The target, a thymidylate synthase from Cyanophyceae (possibly a single domain of it): MPTITALPRLYKPLIKPNQVICGTGQTAVVTGWTVRHTVAKHLQSHEYAAIGQLYSPTRGISALLRNLLANPQVRFLVLINATKEDRNAGAITCLQDFFEKGFEPGKTDTGRPCWLIRSEAPGYIDHEIAPEALQHLRQSLQIQLTPSISEAMAAVRHFAERDPL

The starting nanobody, numbered sequentially rather than by an antibody scheme: QVQLQESGGGLVQSGGSLRLSCAASRNSSTILSLGWYRQAPGNQRELVASIFANGRIKYVDSVKGRFTISRDIAENTVYLQMNSLNPEDTAVYYCKGFYLDDDSFFIYWGKGTQVTVSS

Structure prediction before any mutation:
């Protein structure tokens, strides 16, 4: 039986720590226009690793990925695509596409090198993040997209009941 | 710097078993994953099994049910139990460590250990 590196530890965001609600659980929650505190008040802090917001597929994904890389205890990623604003912006779907379809070398709309997410919406990842680190995230996390807050809460609680590995 | 040292390779008859070990030197870097890869002559190095810091395990399809990866955190060692070996498993097996140190990512490879499965 494999063993985990350590028992529950507090999620430690390296980037924009004031924008992430941190817990000791195994599931990171990515919401968009639904305010992260609204999500958090329905959960206990041991049921989640982190709750953060993602508004745009061209901004914010790199910070999210860097924080996940720094917190390798996270097992599950629950994505909330609950509002018209989220669906119109496409950020949550683009993040899902990163995990499912991958990425390729490319350039941002201003011509700077980046990793382009293989998605219909333009999604950018900082070129400075090594492709091996990006593939690590795609291989290590289990992703669940949810179309409503209630479905997201159910998923987070379900994952919180899974024994640590 | 992390040093990875494999052991446990050798010659075994088809249907037999081997257990590979990979000891990692102590360091302050964050482990992201440890794993086993193999390379037969003329082929690309391929993933066999990985164990991630979050405990998730992945295997290549051809070894599922026959190989088991495990980790001893206290001994800083990763293992590969290989059962029901067949000649197609013949390869050099490499231990791989993937680490985060500050903002930099590092991949370390062992020197490899030969596994030969005779018919």
């Amino acid at each position: 039986m494999p063993t985990i590196t350590a028992l529950p530890r507090l999620y430690k965001p390296l980037i924009k720590p004031n924008q992430v609600i941190c817990g000791t659980g195994q599931t990171a929650v990515v919401t968009g226009w639904t305010v992260r505190h609204t999500v958090a008040k329905h959960l206990q802090s041991h049921e989640y690793a982190a709750i953060g917001q993602l508004y745009s597929p061209t901004r914010g994904i790199s910070a999210l990925l860097r924080n996940l890389l720094a917190n390798p205890q996270v097992r599950f990623l629950v994505l909330i695509n609950a509002t018209k604003e989220d669906r119109n912006a496409g950020a949550i779907t683009c993040l899902q596409d990163f995990f499912e379809k991958g990425f390729e070398p490319g350039k941002t709309d201003t011509g700077r090198p980046c990793w382009l997410i293989r998605s219909e919406a333009p999604g950018y990842i900082d070129h400075e993040i090594a492709p091996e680190a990006l593939q690590h995230l795609r291989q290590s996390l289990q992703i669940q997209l949810t179309p409503s807050i209630s479905e997201a809460m159910a998923a987070v609680r379900h994952f919180a009941e899974r024994d640590p590995l | 710097q992390v040093q990875l040292q494999e052991s446990g390779g050798g010659l075994v008859q088809s249907g037999g078993s081997l257990r590979l070990s990979c000891a990692a030197s102590r360091n302050s870097s964050t482990i992201l994953s440890l794993g086993w890869y193999r390379q037969a002559p003329g082929n690309q190095r391929e993933l066999v099994a990985s164990i991630f810091a979050n405990g998730r395990i992945k295997y290549v399809d051809s070894v599922k049910g026959r190989f088991t990866i495990s980790r001893d955190i206290a001994e800083n060692t990763v293992y590969l139990q290989m059962n029901s070996l067949n000649p197609e498993d013949t390869a050099v097996y490499y231990c791989k460590g993937f680490y985060l140190d500050d903002d930099s990512f590092f991949i370390y490879w062992g020197k490899g250990t030969q596994v030969t499965v005779s018919s």

The site lay across two helical stretches of the target, one bearing L69 and A70, the other E132, A133, H136, Q139 and S140, with the loop from P72 to R75 alongside. The nanobody's CDR1 sat near P72, its CDR2 met that loop and the region around S140, and its CDR3 lay against both helices. All structures and changes in binding described here were predicted, and none was measured. Each step modified the current lead, the best design up to then, and was compared with it. Substitutions always refer to the binder.

The first step was F105V, in CDR3, where the phenylalanine rested against the target's L69 and A133. The variant ranked worse. The valine met A130, E132 and A133 instead, and the binder's D103 gained a salt bridge to the target's R66, but binder residues L32 and F98 lost touch with P72 and A133, respectively. The losses apparently outweighed the gains.

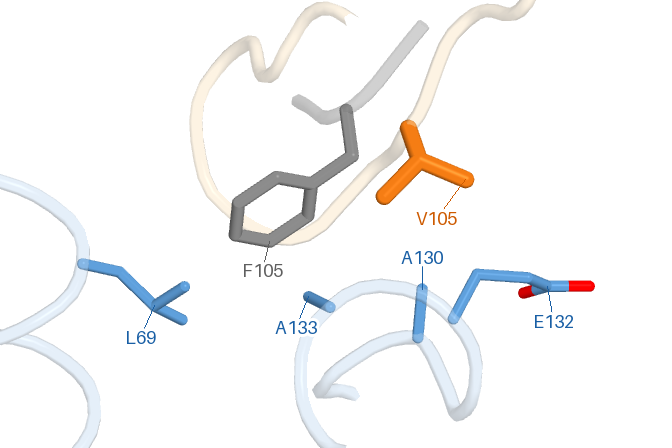
F105V beside target residues L69, A130, E132 and A133, with the old side chain in gray, the new one in orange and the target's residues in blue. Here and below, any dashes link polar atoms that lie close in one sampled model; a bond that most other predictions lack is treated as absent in the text.

F98Y added a hydroxyl to a CDR3 ring that lay against the target's E132, A133 and H136. It was predicted to impair binding severely. The tyrosine kept those neighbors and even formed a hydrogen bond to the A133 backbone, so the contacts did not explain the result. Burying a polar group may have cost more than the bond repaid.

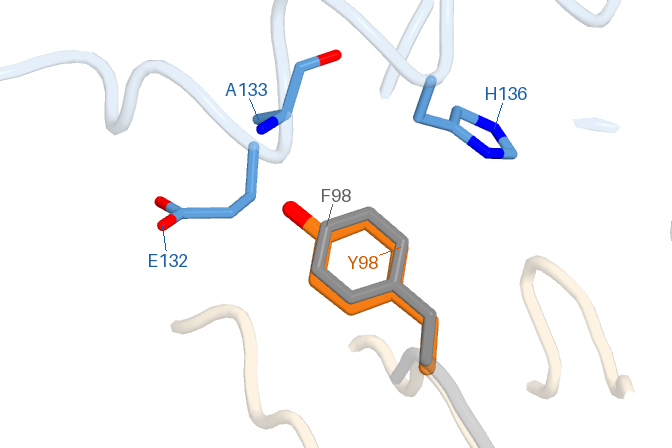
F98Y with target residues E132, A133 and H136.

F52T+A53T+N54L rewrote the middle of CDR2. F52 had covered the target's H136, Q139 and S140, and A53 had touched P72. N54 had nestled against Q73, V74 and R75, hydrogen-bonding to the backbone of V74 and S140 and, through its own backbone, to P72. The calculation strongly disfavored the variant and could not place it reliably. Losing both an aromatic face and a hydrogen-bonding amide was a plausible cause, though the three effects could not be separated.

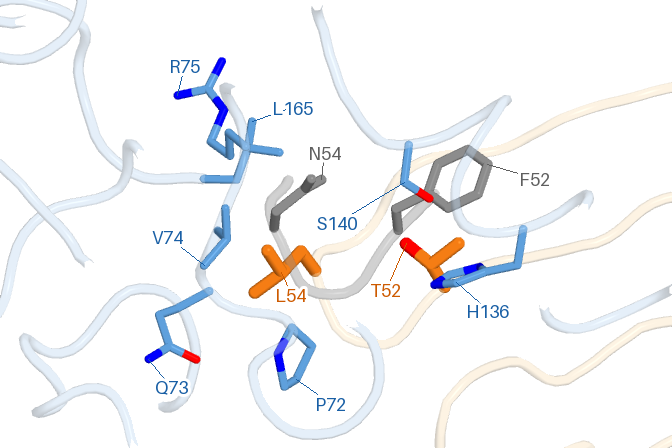
N54L and F52T with target residues P72, Q73, V74, R75, H136, S140 and L165.

In S33T+F52P+R56T, the CDR1 serine had only grazed the target's H136, while F52 lay over H136, Q139 and S140, and R56 touched S140 and hydrogen-bonded to the L141 backbone. This combination ranked far worse, with no dependable binding geometry. Proline could have distorted CDR2, and threonine lacks arginine's reach, but neither was tested alone.

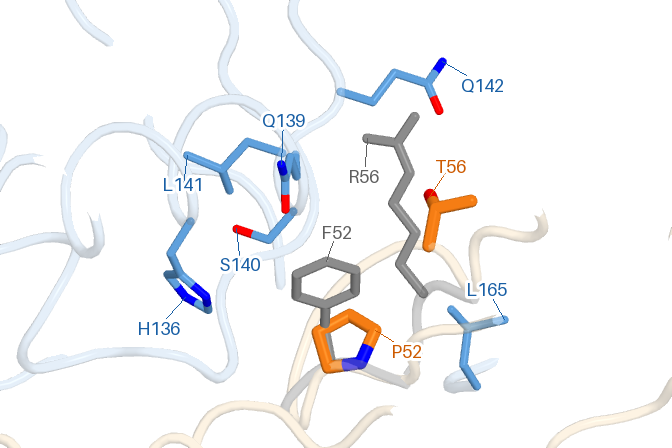
R56T and F52P, laid onto the earlier design's pose, with target residues H136, Q139, S140, L141, Q142 and L165.

A53I enlarged the small CDR2 side chain touching the target's P72. The design was predicted to bind more weakly. The isoleucine reached I4 as well as P72, but the binder's N54 lost its backbone hydrogen bond to P72, T30 left P72, and K58 left Q139. Branching so close to the backbone may have nudged the loop out of register.

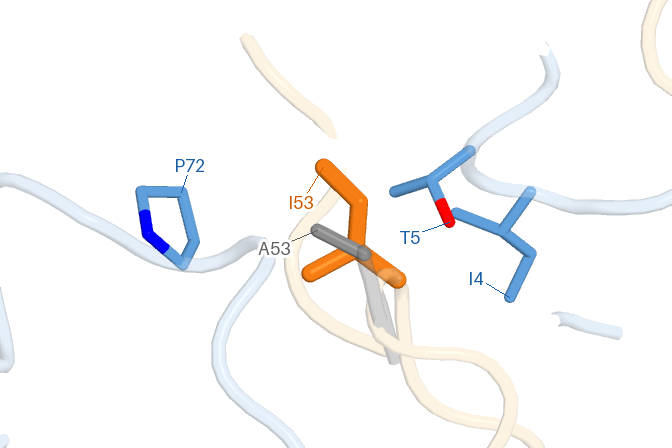
A53I with target residues I4, T5 and P72.

F52Y+K58Y+F105S altered three contact residues: F52 over the target's H136, Q139 and S140, K58 beside Q139, and F105 against L69 and A133. Predicted binding fell sharply, and no trustworthy complex emerged. Both phenylalanines had become more polar, which may have weakened the nonpolar contact, although K58Y could also have contributed.

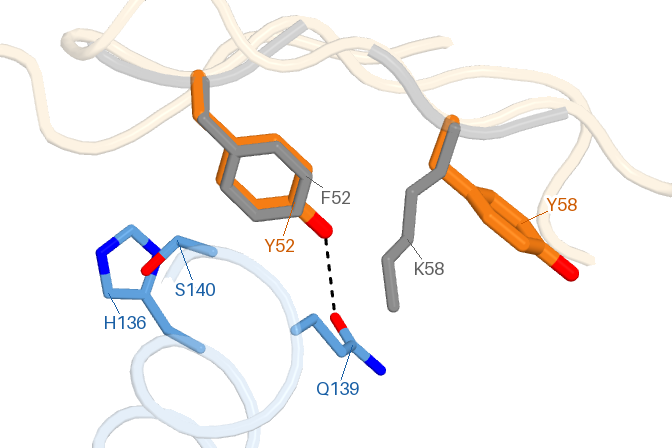
F52Y and K58Y with target residues H136, Q139 and S140.

I31L swapped one isomer for another in CDR1, at a residue that merely brushed the target's P72. It ranked better and became the current lead. The leucine was just as marginal a contact, so the interface offered no explanation; it may have suited the loop's own conformation better.

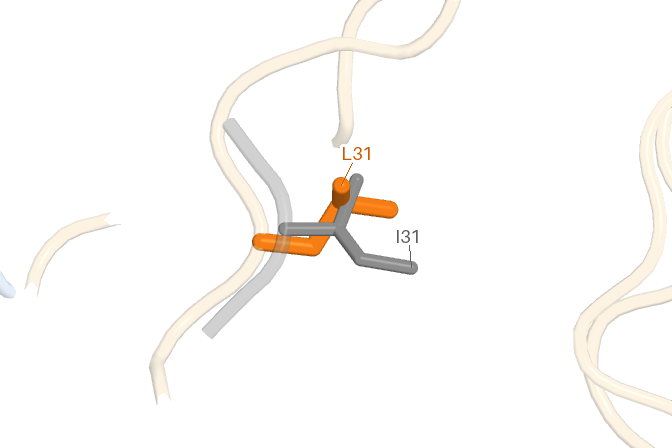
I31L, with no target residue close enough to be drawn.

Next came S28T+T30I+F105V. In CDR1, S28 had no lasting contact with the target and T30 touched P72, while F105 lay against L69 and A133. The calculation favored the trio, and all three were carried forward. I30 spanned A70 and P72, and V105 met A130, E132 and A133. The binder's D103 formed a salt bridge with R66 and settled against E128 and I129, while L32, K58 and F98 let go of P72, Q139 and A133, respectively.

F105V alone had made much the same trade in the starting design and ranked worse. The wider nonpolar contact of I30 might have tipped the balance, but S28T and the inherited L31 also differed, so no single substitution could take the credit.

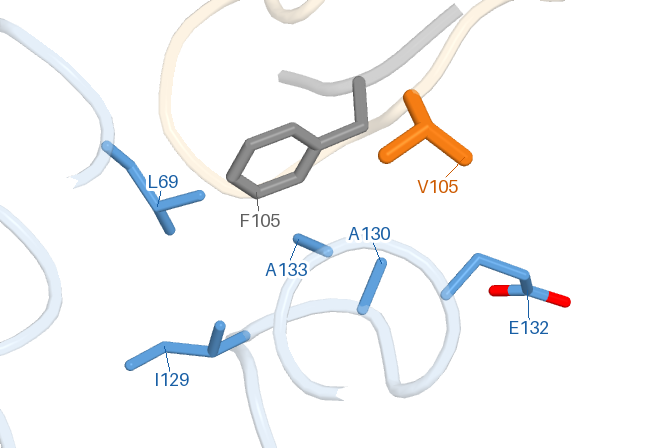
F105V with target residues L69, I129, A130, E132 and A133.

L32I was another isomer swap in CDR1, this time at a residue resting on the target's H136. The variant was predicted to bind far more weakly and could not be positioned with confidence. Moving the branch nearer the backbone probably spoiled a close fit, a reminder that equal size and hydrophobicity do not make residues interchangeable.

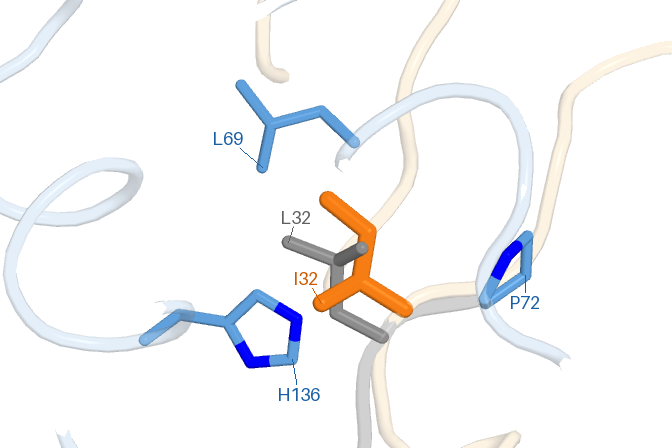
L32I with target residues L69, P72 and H136.

F98I put an aliphatic side chain in place of the ring lying against the target's E132 and H136. It ranked much worse. The isoleucine held no steady contact, and the binder's V105 lost A130. Taken with F98Y, this suggested that the position needed a flat ring without a polar tip.

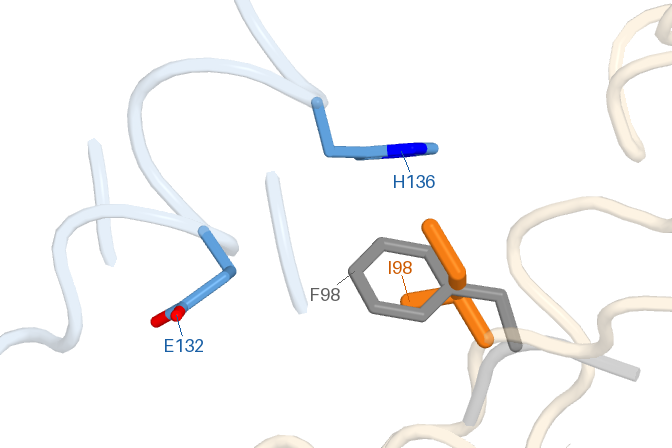
F98I with target residues E132 and H136.

L100S shortened a CDR3 residue that, in the current lead, leaned on the target's L69. Predicted binding was essentially unchanged, and the lead stayed. The serine only skimmed L69, while the binder's framework residue I73 picked up the target's L7. The leucine had seemingly contributed little, unless that new contact offset its loss.

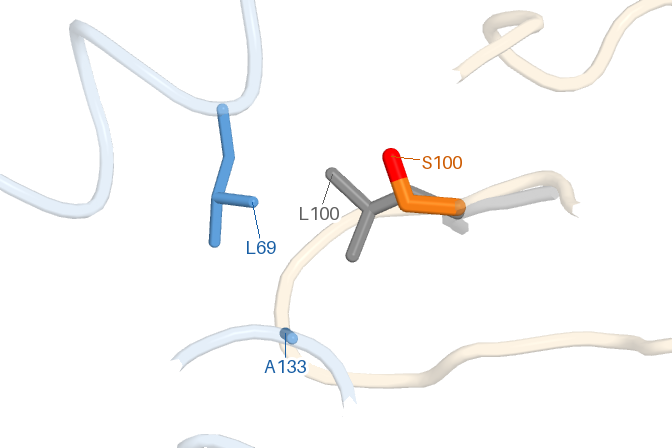
L100S with target residues L69 and A133.

N54K replaced the CDR2 asparagine that lay along the target's P72 to R75 loop and hydrogen-bonded to the backbone of P72, V74 and S140. The calculation heavily disfavored it and found no credible arrangement. Lysine probably could not reproduce the short amide's bonds, and it would have brought a positive charge near R75.

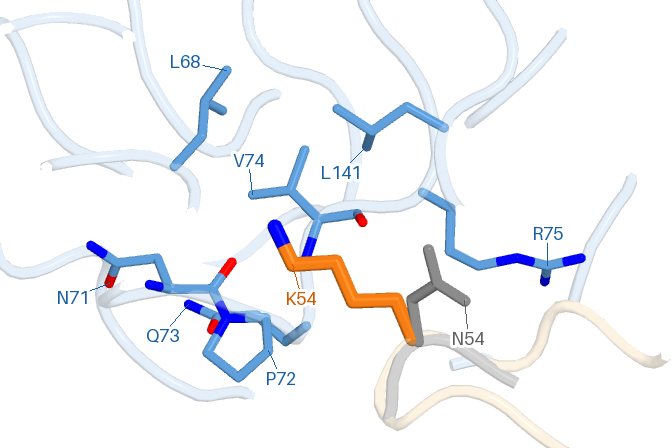
N54K, laid onto the earlier design's pose, with target residues L68, N71, P72, Q73, V74, R75 and L141.

L100Y returned to the leucine beside the target's L69. This substitution was predicted to improve binding and joined the current lead. The tyrosine kept L69 and also reached A133. Its ring likely bridged the nonpolar surfaces of the two helices, which neither leucine nor serine had done.

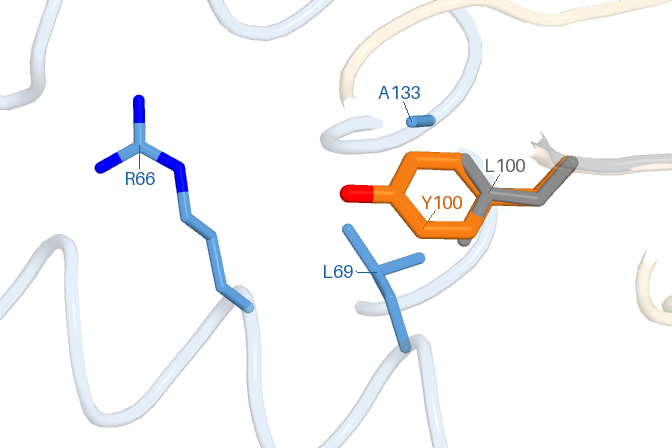
L100Y with target residues R66, L69 and A133.

S104W placed a large ring where a CDR3 serine had made only glancing contact with the target's A130. The ranking hardly moved, and S104 was retained. Tryptophan made no more of A130 than serine had, suggesting that the side chain pointed mostly into solvent.

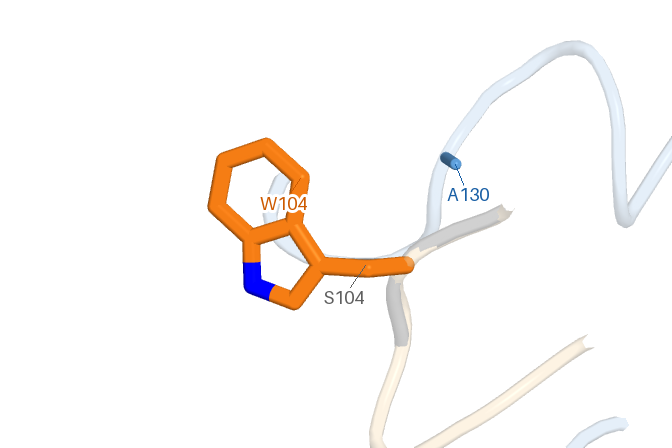
S104W with target residue A130.

Y100F removed the hydroxyl from the ring spanning the target's L69 and A133. The variant was predicted to bind about as well, so the lead kept Y100. Phenylalanine held both contacts, and the binder's L32 gained one with L69. The earlier benefit therefore seemed to come from the ring itself.

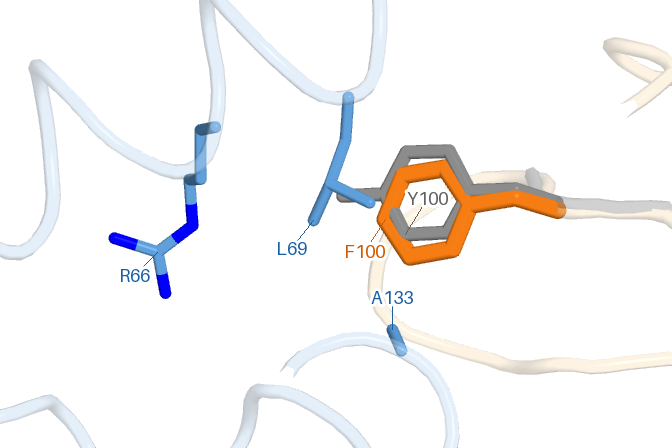
Y100F with target residues R66, L69 and A133.

A53Y revisited the CDR2 alanine touching the target's P72. The calculation was indifferent, and the alanine stayed. Tyrosine reached Q73 as well as P72 without displacing other contacts. Size alone was thus unlikely to explain the A53I result; branching fitted better, although the two were tested in different leads.

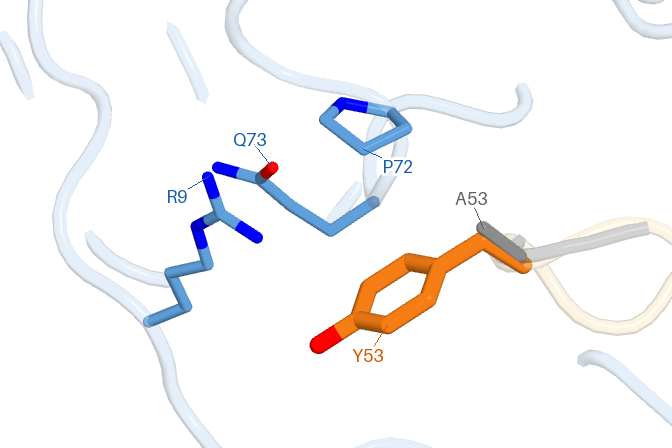
A53Y with target residues R9, P72 and Q73.

S104K introduced a positive charge at the serine that skirted the target's A130. It ranked level with the lead and was not adopted. Lysine likewise only brushed A130 and formed no salt bridge, again consistent with an exposed position.

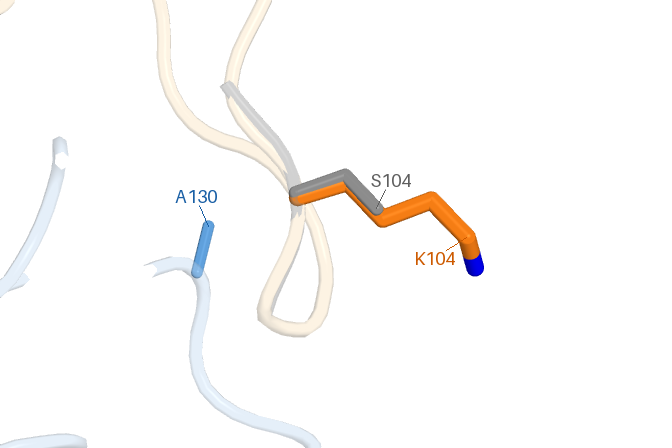
S104K with target residue A130.

N54Q+R56W+V105W enlarged residues in both CDR2 and CDR3. N54 had held its backbone bonds to the target's P72, V74 and S140 and by now also touched L165. R56 had bonded to the Q139 backbone beside S140, and V105 had met A130, E132 and A133. The combination was predicted to bind much more weakly.

The nanobody shifted on the target. Q54 and W56 each hydrogen-bonded to S140, but the bonds to P72, V74 and Q139 were gone. W105 spread over L69, I129, A130 and A133, while the binder's Y100 traded A133 for A70 and D103 left E128 and I129. The extra bulk probably displaced a well-fitted interface, though no one substitution could be blamed.

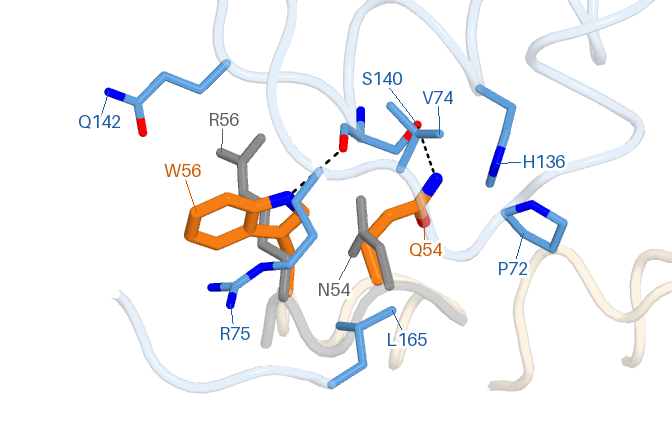
N54Q and R56W with target residues P72, V74, R75, H136, S140, Q142 and L165.

The best design overall carried S28T+T30I+I31L+L100Y+F105V. It ranked far better than the start, and its interface was predicted with confidence.

Its sequence: QVQLQESGGGLVQSGGSLRLSCAASRNTSILLSLGWYRQAPGNQRELVASIFANGRIKYVDSVKGRFTISRDIAENTVYLQMNSLNPEDTAVYYCKGFYYDDDSVFIYWGKGTQVTVSS

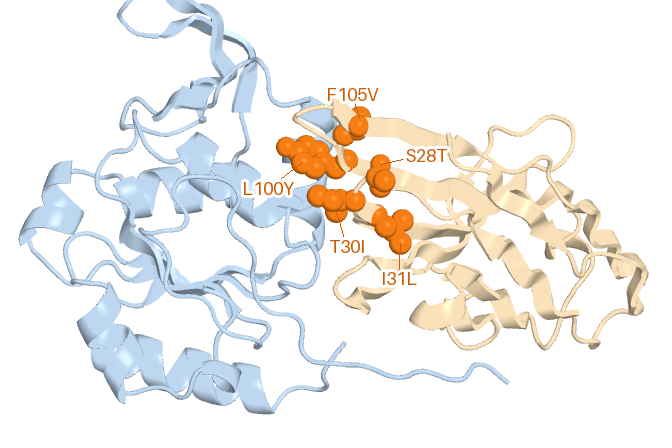
The whole final complex, with the target in pale blue, the binder in pale orange and the side chains that differ from the start as orange spheres.

For this target, the predictions favored a binder with closely fitted nonpolar side chains around H136: leucine at 32 and phenylalanine at 98, with F52 also covering that histidine, although F52 was only ever changed in combination. They favored a short amide at 54, able to bond to the exposed backbone of the target's V74 and S140, with R56 bonding to the backbone nearby. At 100 they preferred an aromatic ring, tyrosine or phenylalanine, across the target's L69 and A133. Leucine was preferred to isoleucine at 31. I30 over A70 and P72, and V105 against A130, E132 and A133, were favored only as part of a group, accompanied by a salt bridge from the binder's D103 to the target's R66.

Position 104 tolerated both bulk and charge, and 53 accepted alanine or tyrosine. The predictions argued against isoleucine at 32, 53 or 98, a hydroxyl on the ring at 98, lysine at 54, and replacing several CDR2 contact residues at once. Added contacts were no guarantee of tighter predicted binding, particularly when they came at the expense of the existing fit.